Reading an antibody interface on the TPR protein YrrB

The surface covered by the binder in this study was a stretch of neighbouring helices and their connecting loops on YrrB, a bacterial TPR repeat-containing protein. It mixed charged, polar and hydrophobic side chains.

The target sequence was: MESFEELVSRGEEALAQGAWHRAEECFRDAVALRPTSAHAHSRLGVALARQGRYEEALASFREALQLDPLYAPAYCNIGTVHGERGELEEAVRAYRKALELDPDYAVAHQNLAAVYKRLGRYEEFVRHMKRATRLAARGPRVAGRPGCLVTLLAAGAFLWWGR

The starting antibody Fv was: VH: QVQLVQSGAEVKKPGASVKVSCKASGYTFTYYKMVWVRQAPGQGLEWMGDLYPVDNKTFYSENFKGRVTMTRDTSTSTVYMELSSLRSEDTAVYYCARIGLPYPGIQHWGQGTLVTVSS VL: DIQMTQSPSSLSASVGDRVTITCQASQDIFDLLSWYQQKPGKAPKLLIYYAANLKDGVPSRFSGSGSGQDYTLTISSLQPEDFATYYCLQGYGYSRTFGQGTKLEIK

The predicted pose of the binder on its target:
């Protein structure tokens, strides 16, 4: 029998390899084994979002919030799904909540900046891009937590993330 | 087929305790959280607490602080709600229910258990 | 804790009418809101989850809308079986809160 930790690890490997359906299967099994894990629900949502299954992804992220309303990656991922769907004001609201919980969440700054640019809110765009850049310069450990999808709007800026 | 079957009606005196059971069938018991909700006669619905059968983690409403205990027995797929120090305003129908994906709302309810508190 | 204010508390309407019921949360609940129908002597029945998603088997005359703090249940053309009491439920965070209920009566 695979443990919860082994299932999550295999799901993460599958996500890294672009095997979205295999990642989904692993994370569904993890949720079934430990339904109180906000992390597992959020990671299931990421696998679903990668497949373009946005309503199912949002349901998983919202379940993570129901379990832990202080879980910043879920808000960030909700923002990303809204941004991908063109629901820009909803994206701003969700990313701002993620940043309220974790002000040094570099991916949330990066993604929010991209949304502000699309809204024509250029002062906010610059502010958040400067913050994301400053956080990325601190290195991977300080740049914010993994677990939030970078929007397609900000895909180029994602490269600051790792090095 | 999901079924939640609750224990029968009870009549209690003020100051007593009541323990209502809810037997689940038709699904994997530990995969879904259980919720208890009550409704006094002519009144609205009131959430009492959540229980996670997998590890017995519970979250209780502040309104029942210190009076409610929720437990489960995985071998019989049964959850229990015990309410102590009963008062007349605790007269209500008590429901157990299941929530979880794909319908994260409360979609499966027990038949309800009337608890009457009278002197 | 999150307060839910549901209005109106009661409503008289005729078959065929369009009916709206609102719930307001004391803070953003990120669409973690569901709607229930309850008939006398029966357990509540789930209609809408995540603010706007219709549960399978619920008639399409029911719809949900809203976001943030403000949510609405709409019945587009009232049927005789729709006379019941309706509740919203928020599930954001570690607690749940029902609205006070809306009793929908035949005029």
């Amino acid at each position: 029998m695979e443990s919860f930790e082994e299932l999550v690890s295999r799901g993460e490997e599958a996500l890294a390899q672009g095997a979205w359906h295999r990642a989904e299967e692993c994370f569904r099994d993890a949720v079934a084994l430990r339904p109180t894990s906000a992390h597992a629900h959020s990671r299931l949502g990421v696998a679903l979002a990668r497949q373009g299954r946005y309503e199912e992804a949002l349901a998983s992220f919202r379940e993570a919030l129901q379990l832990d309303p202080l879980y910043a990656p879920a808000y960030c991922n909700i923002g990303t799904v809204h941004g991908e769907r063109g629901e820009l004001e909803e994206a701003v609201r969700a990313y701002r909540k993620a940043l309220e919980l974790d002000p040094d969440y570099a991916v949330a700054h990066q993604n929010l900046a991209a949304v502000y640019k699309r809204l024509g809110r250029y002062e906010e765009f610059v502010r958040h891009m400067k913050r994301a850049t400053r956080l990325a310069a601190r290195g991977p450990r300080v740049a914010g937590r993994p677990g939030c999808l970078v929007t397609l709007l900000a895909a180029g800026a994602f490269l600051w993330w790792g090095r | 087929q999901v079924q939640l079957v609750q224990s029968g009606a009870e009549v209690k005196k003020p100051g007593a305790s009541v323990k209502v059971s809810c037997k689940a069938s038709g699904y994997t018991f530990t995969y879904y959280k259980m919720v208890w909700v009550r409704q006094a006669p002519g009144q609205g619905l009131e959430w009492m607490g959540d229980l996670y059968p997998v590890d017995n983690k519970t979250f209780y409403s502040e309104n029942f602080k210190g009076r409610v205990t929720m437990t489960r027995d995985t071998s019989t797929s049964t959850v229990y709600m015990e309410l102590s120090s009963l008062r007349s305003e605790d007269t209500a129908v008590y429901y157990c229910a299941r929530i979880g994906l794909p319908y994260p709302g409360i979609q499966h309810w027990g038949q309800g258990t009337l608890v009457t508190v009278s002197s | 804790d999150i307060q839910m204010t549901q209005s109106p508390s009661s409503l008289s309407a005729s078959v065929g009418d369009r009916v709206t019921i609102t719930c307001q949360a004391s803070q953003d609940i990120f669409d973690l809101l569901s709607w229930y129908q309850q008939k006398p002597g029966k357990a509540p029945k789930l209609l809408i989850y995540y603010a706007a998603n219709l549960k399978d088997g619920v008639p399409s005359r029911f719809s949900g809308s809203g976001s943030g703090q403000d949510y609405t249940l709409t019945i587009s053309s009232l049927q005789p079986e729709d006379f019941a009491t309706y509740y919203c439920l928020q599930g954001y965070g570690y607690s749940r809160t029902f609205g006070q209920g809306t009793k929908l009566e035949i005029k």

Residues were numbered sequentially along each chain rather than by an antibody scheme. Binder residues are marked VH or VL, and the others belong to the target. All structures were predicted, and every verdict on binding was computed from them rather than measured. Each design was compared with the template, meaning the best design up to that point.

The first design carried VL D31->Y in CDR-L1. The starting Fv could not be placed reliably on the target, so the aspartate had no known partners. Our model suggested that the substitution hindered recognition of the target. The variant's position was just as uncertain, leaving no contacts to explain the result, and the aspartate stayed.

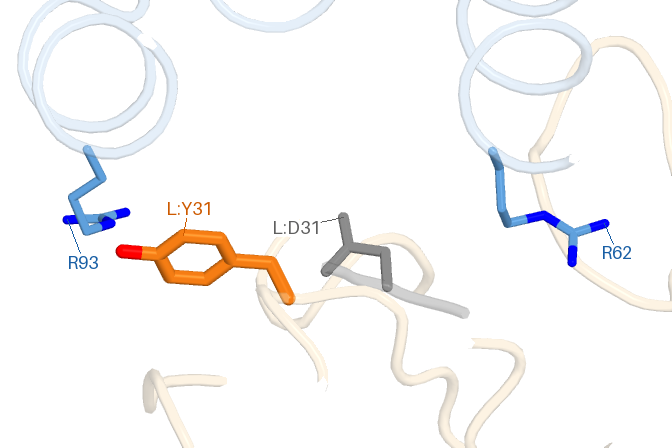
VL D31->Y near target R62 and R93, with the old side chain in gray, the new one in orange and target residues in blue, as in all the close-ups. Only one of the repeated predictions is pictured each time, with dashes for its possible hydrogen bonds; the text counts only contacts that most of the models share.

VL L32->W enlarged the neighbouring residue, whose contacts were likewise unknown. The predicted consequence was weakened binding. Again no dependable complex emerged to suggest a cause, and leucine was retained.

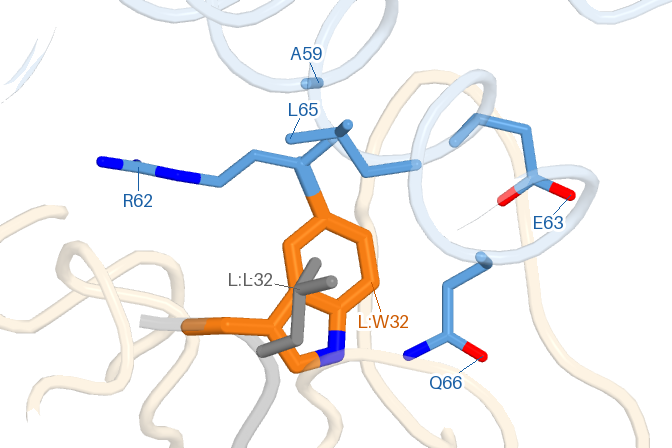
VL L32->W with target A59, R62, E63, L65 and Q66.

VL F30->W exchanged one aromatic ring for a larger one in the same loop, where the phenylalanine had no assignable partners. The prediction: a far better binder. The Fv now took up a well-defined position, with the tryptophan against Y75, R93, A94 and K97 on the target's helices. A broad indole can cover small hydrophobic groups and the aliphatic stems of arginine and lysine, so it probably served as an anchor. This design became the template.

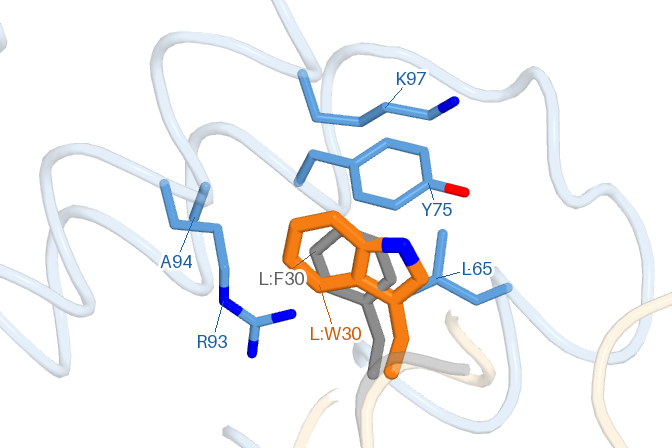
VL F30->W with target L65, Y75, R93, A94 and K97.

Next came VL L32->F, at a leucine that now rested against R62, L65 and Q66. When it was introduced into the template, predicted binding declined sharply. The model could no longer settle on a placement. Together with the earlier tryptophan, this suggested that the space beside the helix suited leucine better than a rigid ring. The template was unchanged.

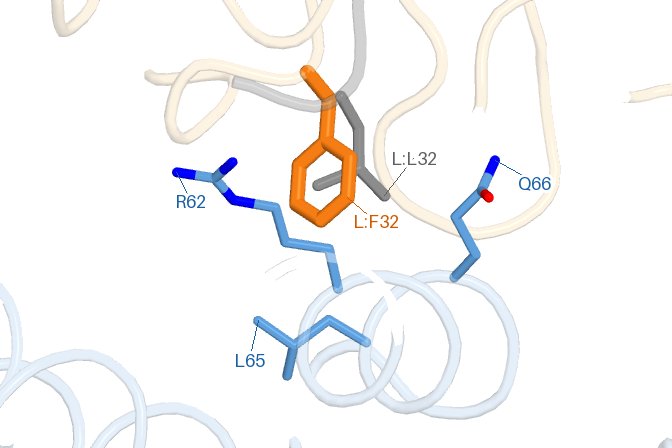
VL L32->F with target R62, L65 and Q66.

VL Y50->N, in CDR-L2, replaced a tyrosine that lay against A59 and R62 and hydrogen-bonded to the A59 backbone. Our model suggested that recognition was essentially unaffected. Asparagine kept only the R62 contact, but VL D31 met R62, and hydrogen bonds appeared from VH D55 to T36 and from the VL G93 backbone to Q66. These gains may have offset the loss. With no clear advantage to the change, tyrosine stayed.

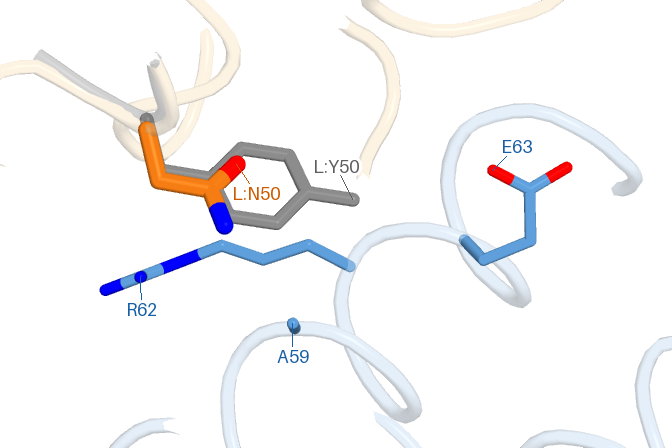
VL Y50->N with target A59, R62 and E63.

The following design combined VH K33->R/VH P104->N. The CDR-H1 lysine formed a salt bridge with E63, while the CDR-H3 proline had no lasting contact. The computed consequence was strengthened binding. Arginine preserved the bridge, and asparagine stayed off the target. VH P102 gained A59, while VL Y94 traded its packing on D68 and P69 for a hydrogen bond to the L67 backbone. Arginine might have paired better with the glutamate, or losing proline might have relaxed the loop, but the effects could not be separated. Both substitutions were carried forward.

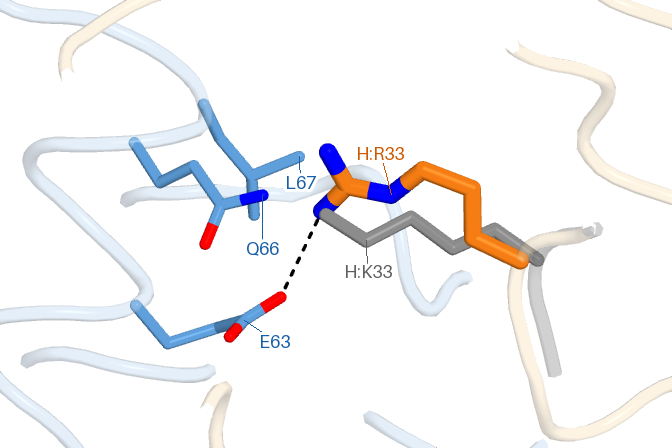
VH K33->R with target E63, Q66 and L67.

VH N104->S then revisited that CDR-H3 position, where asparagine had no steady partner. The computed verdict: a better binder. Serine also stayed clear of the target, but VL Y94 returned to D68 and P69 and gave up its bond to L67. The benefit was presumably indirect, perhaps through loop shape. Serine entered the template.

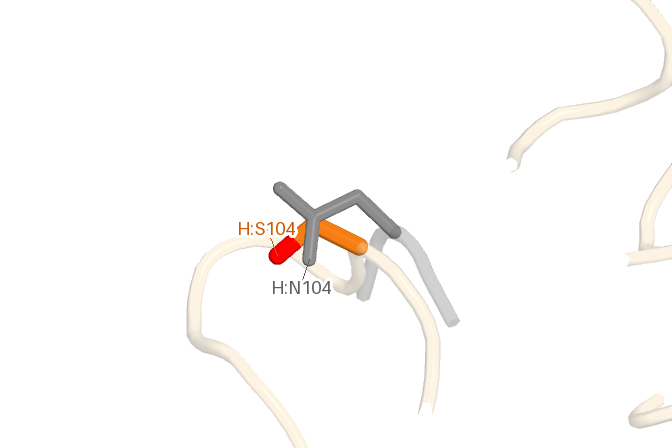
VH N104->S, with no target residue close enough to be drawn.

VH K57->E reversed the charge of a CDR-H2 residue that made no persistent contact. With this substitution in the template, binding was predicted to decline steeply. The glutamate found no partner either, yet the salt bridge from VH R33 to E63 vanished, as did the packing of VH Y52 on L67. VH Y31 shifted from A32 to P35, and VL L32 gained L65. Added negative charge may have been unwelcome on a surface bearing E63 and D68, since charges act beyond touching distance. Lysine was kept.

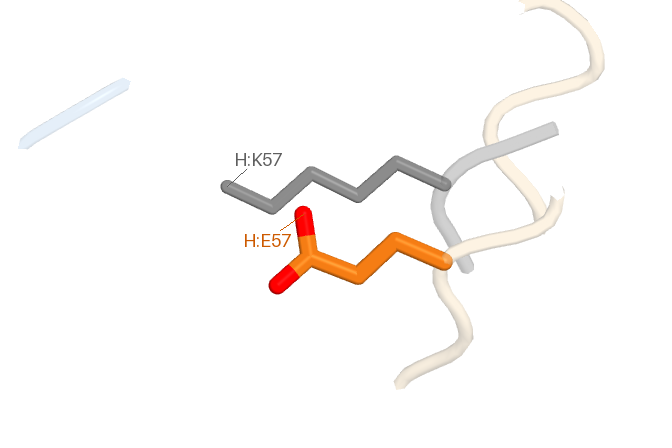
VH K57->E, with no target residue within drawing range.

Another design paired VH K57->E/VL R96->T. The lysine had no stable partner, and the CDR-L3 arginine only grazed Q66. Our model suggested that the pair severely hindered recognition, and it produced no trustworthy complex. Since the glutamate alone had already been very costly, the threonine's share could not be judged. Neither was adopted.

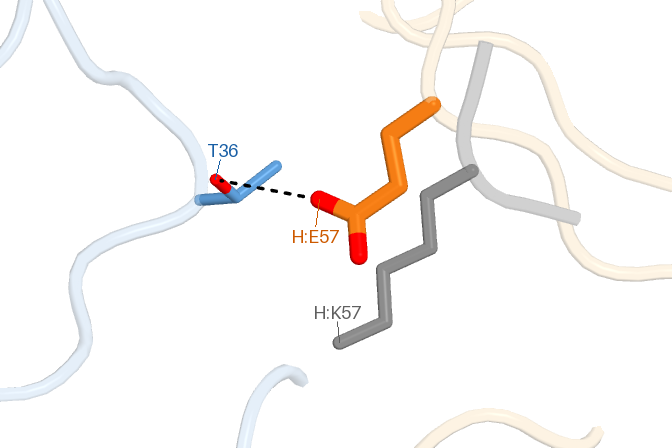
VH K57->E with target T36.

VL W30->R replaced the tryptophan, which by then touched L65 as well as Y75, R93, A94 and K97. The expected consequence was greatly weakened binding. The Fv lost its defined placement. Arginine lacked the broad hydrophobic face and would have brought positive charge beside R93 and K97. Phenylalanine had also fared poorly, so the site seemed to favor the full indole, which remained.

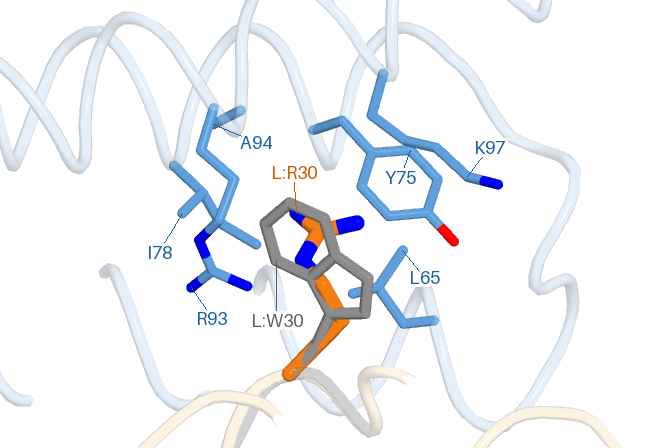
VL W30->R, laid onto the earlier design's pose, with target L65, Y75, I78, R93, A94 and K97.

VH N56->G/VL Y92->L altered both chains. The CDR-H2 asparagine had no steady contact, whereas the CDR-L3 tyrosine packed against L65, P69 and Y75 and hydrogen-bonded to Y75. The prediction: a worse binder. Glycine made no contact, and leucine kept L65 and P69 but lost Y75. VH P102 also left A59, and the VL G91 backbone lost its bond to Q66. The missing ring and hydroxyl offered a plausible cause, although a more flexible CDR-H2 could have contributed. The template stood.

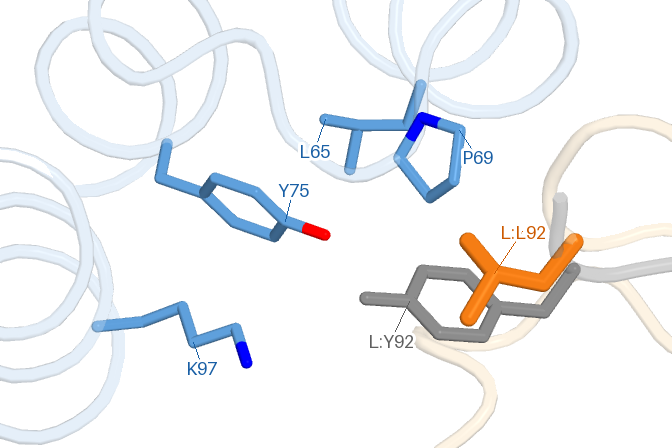
VL Y92->L with target L65, P69, Y75 and K97.

VH Y31->K/VL A52->K introduced lysines into CDR-H1 and CDR-L2. The tyrosine had rested on A32, and the alanine had no regular partner. When the pair was introduced into the template, modelled binding improved. Neither lysine engaged the target steadily, though VH K57 now reached T36. Extra positive charge may have suited this acid-rich protein, but the contacts explained little, and neither substitution could be credited alone. Both were retained.

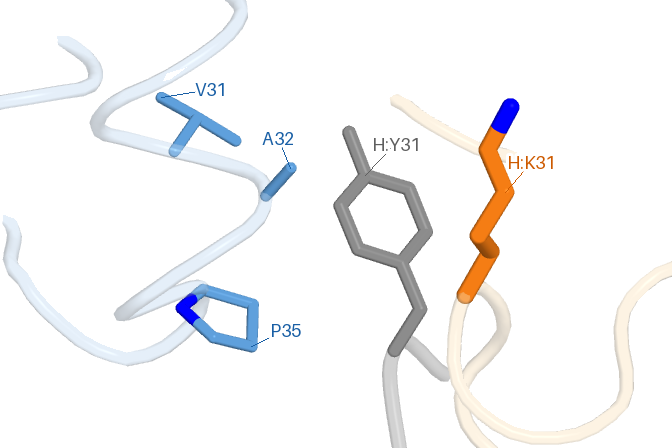
VH Y31->K with target V31, A32 and P35.

VH L101->I changed the branching of a CDR-H3 residue that only brushed H41. Our model suggested that it enhanced recognition. Isoleucine lightly touched P35, H41 and E63, while VH Y52 gained a hydrogen bond to E63 and VH D55 settled against P35. The new shape probably helped CDR-H2 to seat, and isoleucine joined the template.

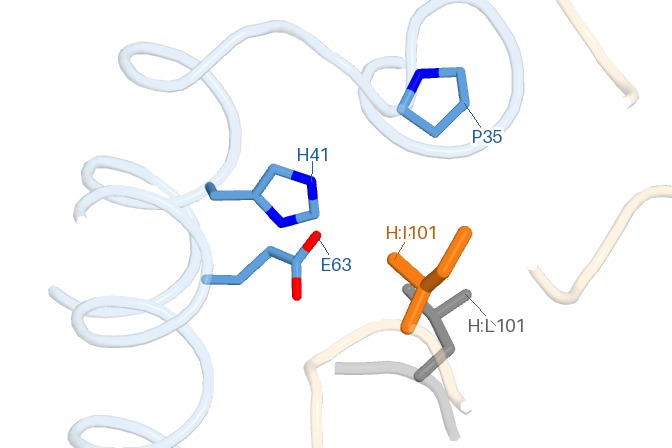
VH L101->I with target P35, H41 and E63.

VL L32->E put a carboxylate where leucine lay against R62 and Q66. The predicted consequence was much weaker binding. The glutamate and VL R96 each hydrogen-bonded to Q66, and VH I101 packed on E63. However, VL D31 lost its salt bridge with R62, VL W30 lost L65, and VL Y50 lost A59. Considering the aromatic variants too, leucine apparently offered both the size and the nonpolar character needed to seat the surrounding loops. It was kept.

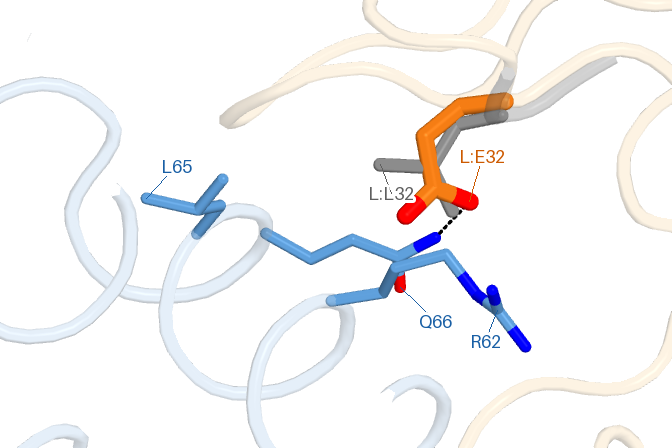
VL L32->E with target R62, L65 and Q66.

The best design overall was therefore the template carrying VH Y31->K/VH K33->R/VH L101->I/VH P104->S/VL F30->W/VL A52->K. It had a confidently modelled interface and was predicted to bind far better than the starting Fv.

Its sequence was: VH: QVQLVQSGAEVKKPGASVKVSCKASGYTFTKYRMVWVRQAPGQGLEWMGDLYPVDNKTFYSENFKGRVTMTRDTSTSTVYMELSSLRSEDTAVYYCARIGIPYSGIQHWGQGTLVTVSS VL: DIQMTQSPSSLSASVGDRVTITCQASQDIWDLLSWYQQKPGKAPKLLIYYAKNLKDGVPSRFSGSGSGQDYTLTISSLQPEDFATYYCLQGYGYSRTFGQGTKLEIK

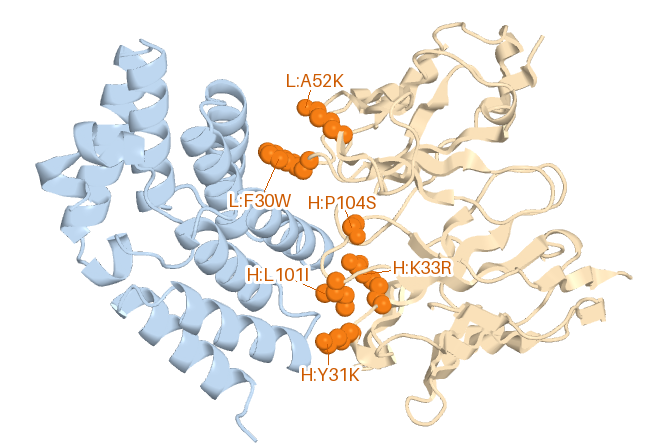
The whole final complex, with the target in pale blue, the binder in pale orange and side chains that differ from the start as orange spheres.

For this target, the predictions favored above all a tryptophan at VL 30, covering L65, Y75, R93, A94 and K97, and a leucine at VL 32 against R62 and Q66. In the final model, VL Y92 and VL Y94 laid aromatic rings along the region from L65 to P69, with VL Y92 also bonding to Y75. Charges were matched, with VL D28 facing R93, VL D31 facing R62 and VH R33 facing E63. VH Y52 and the VH Y103 backbone also bonded to E63, while CDR-H2 covered P35 and T36. Isoleucine at VH 101 and serine at VH 104 seemed to help indirectly, and VL 50 tolerated asparagine. The predictions argued against phenylalanine or arginine at VL 30, aromatic or acidic residues at VL 32, glutamate at VH 57 and, less certainly, tyrosine at VL 31 or leucine at VL 92.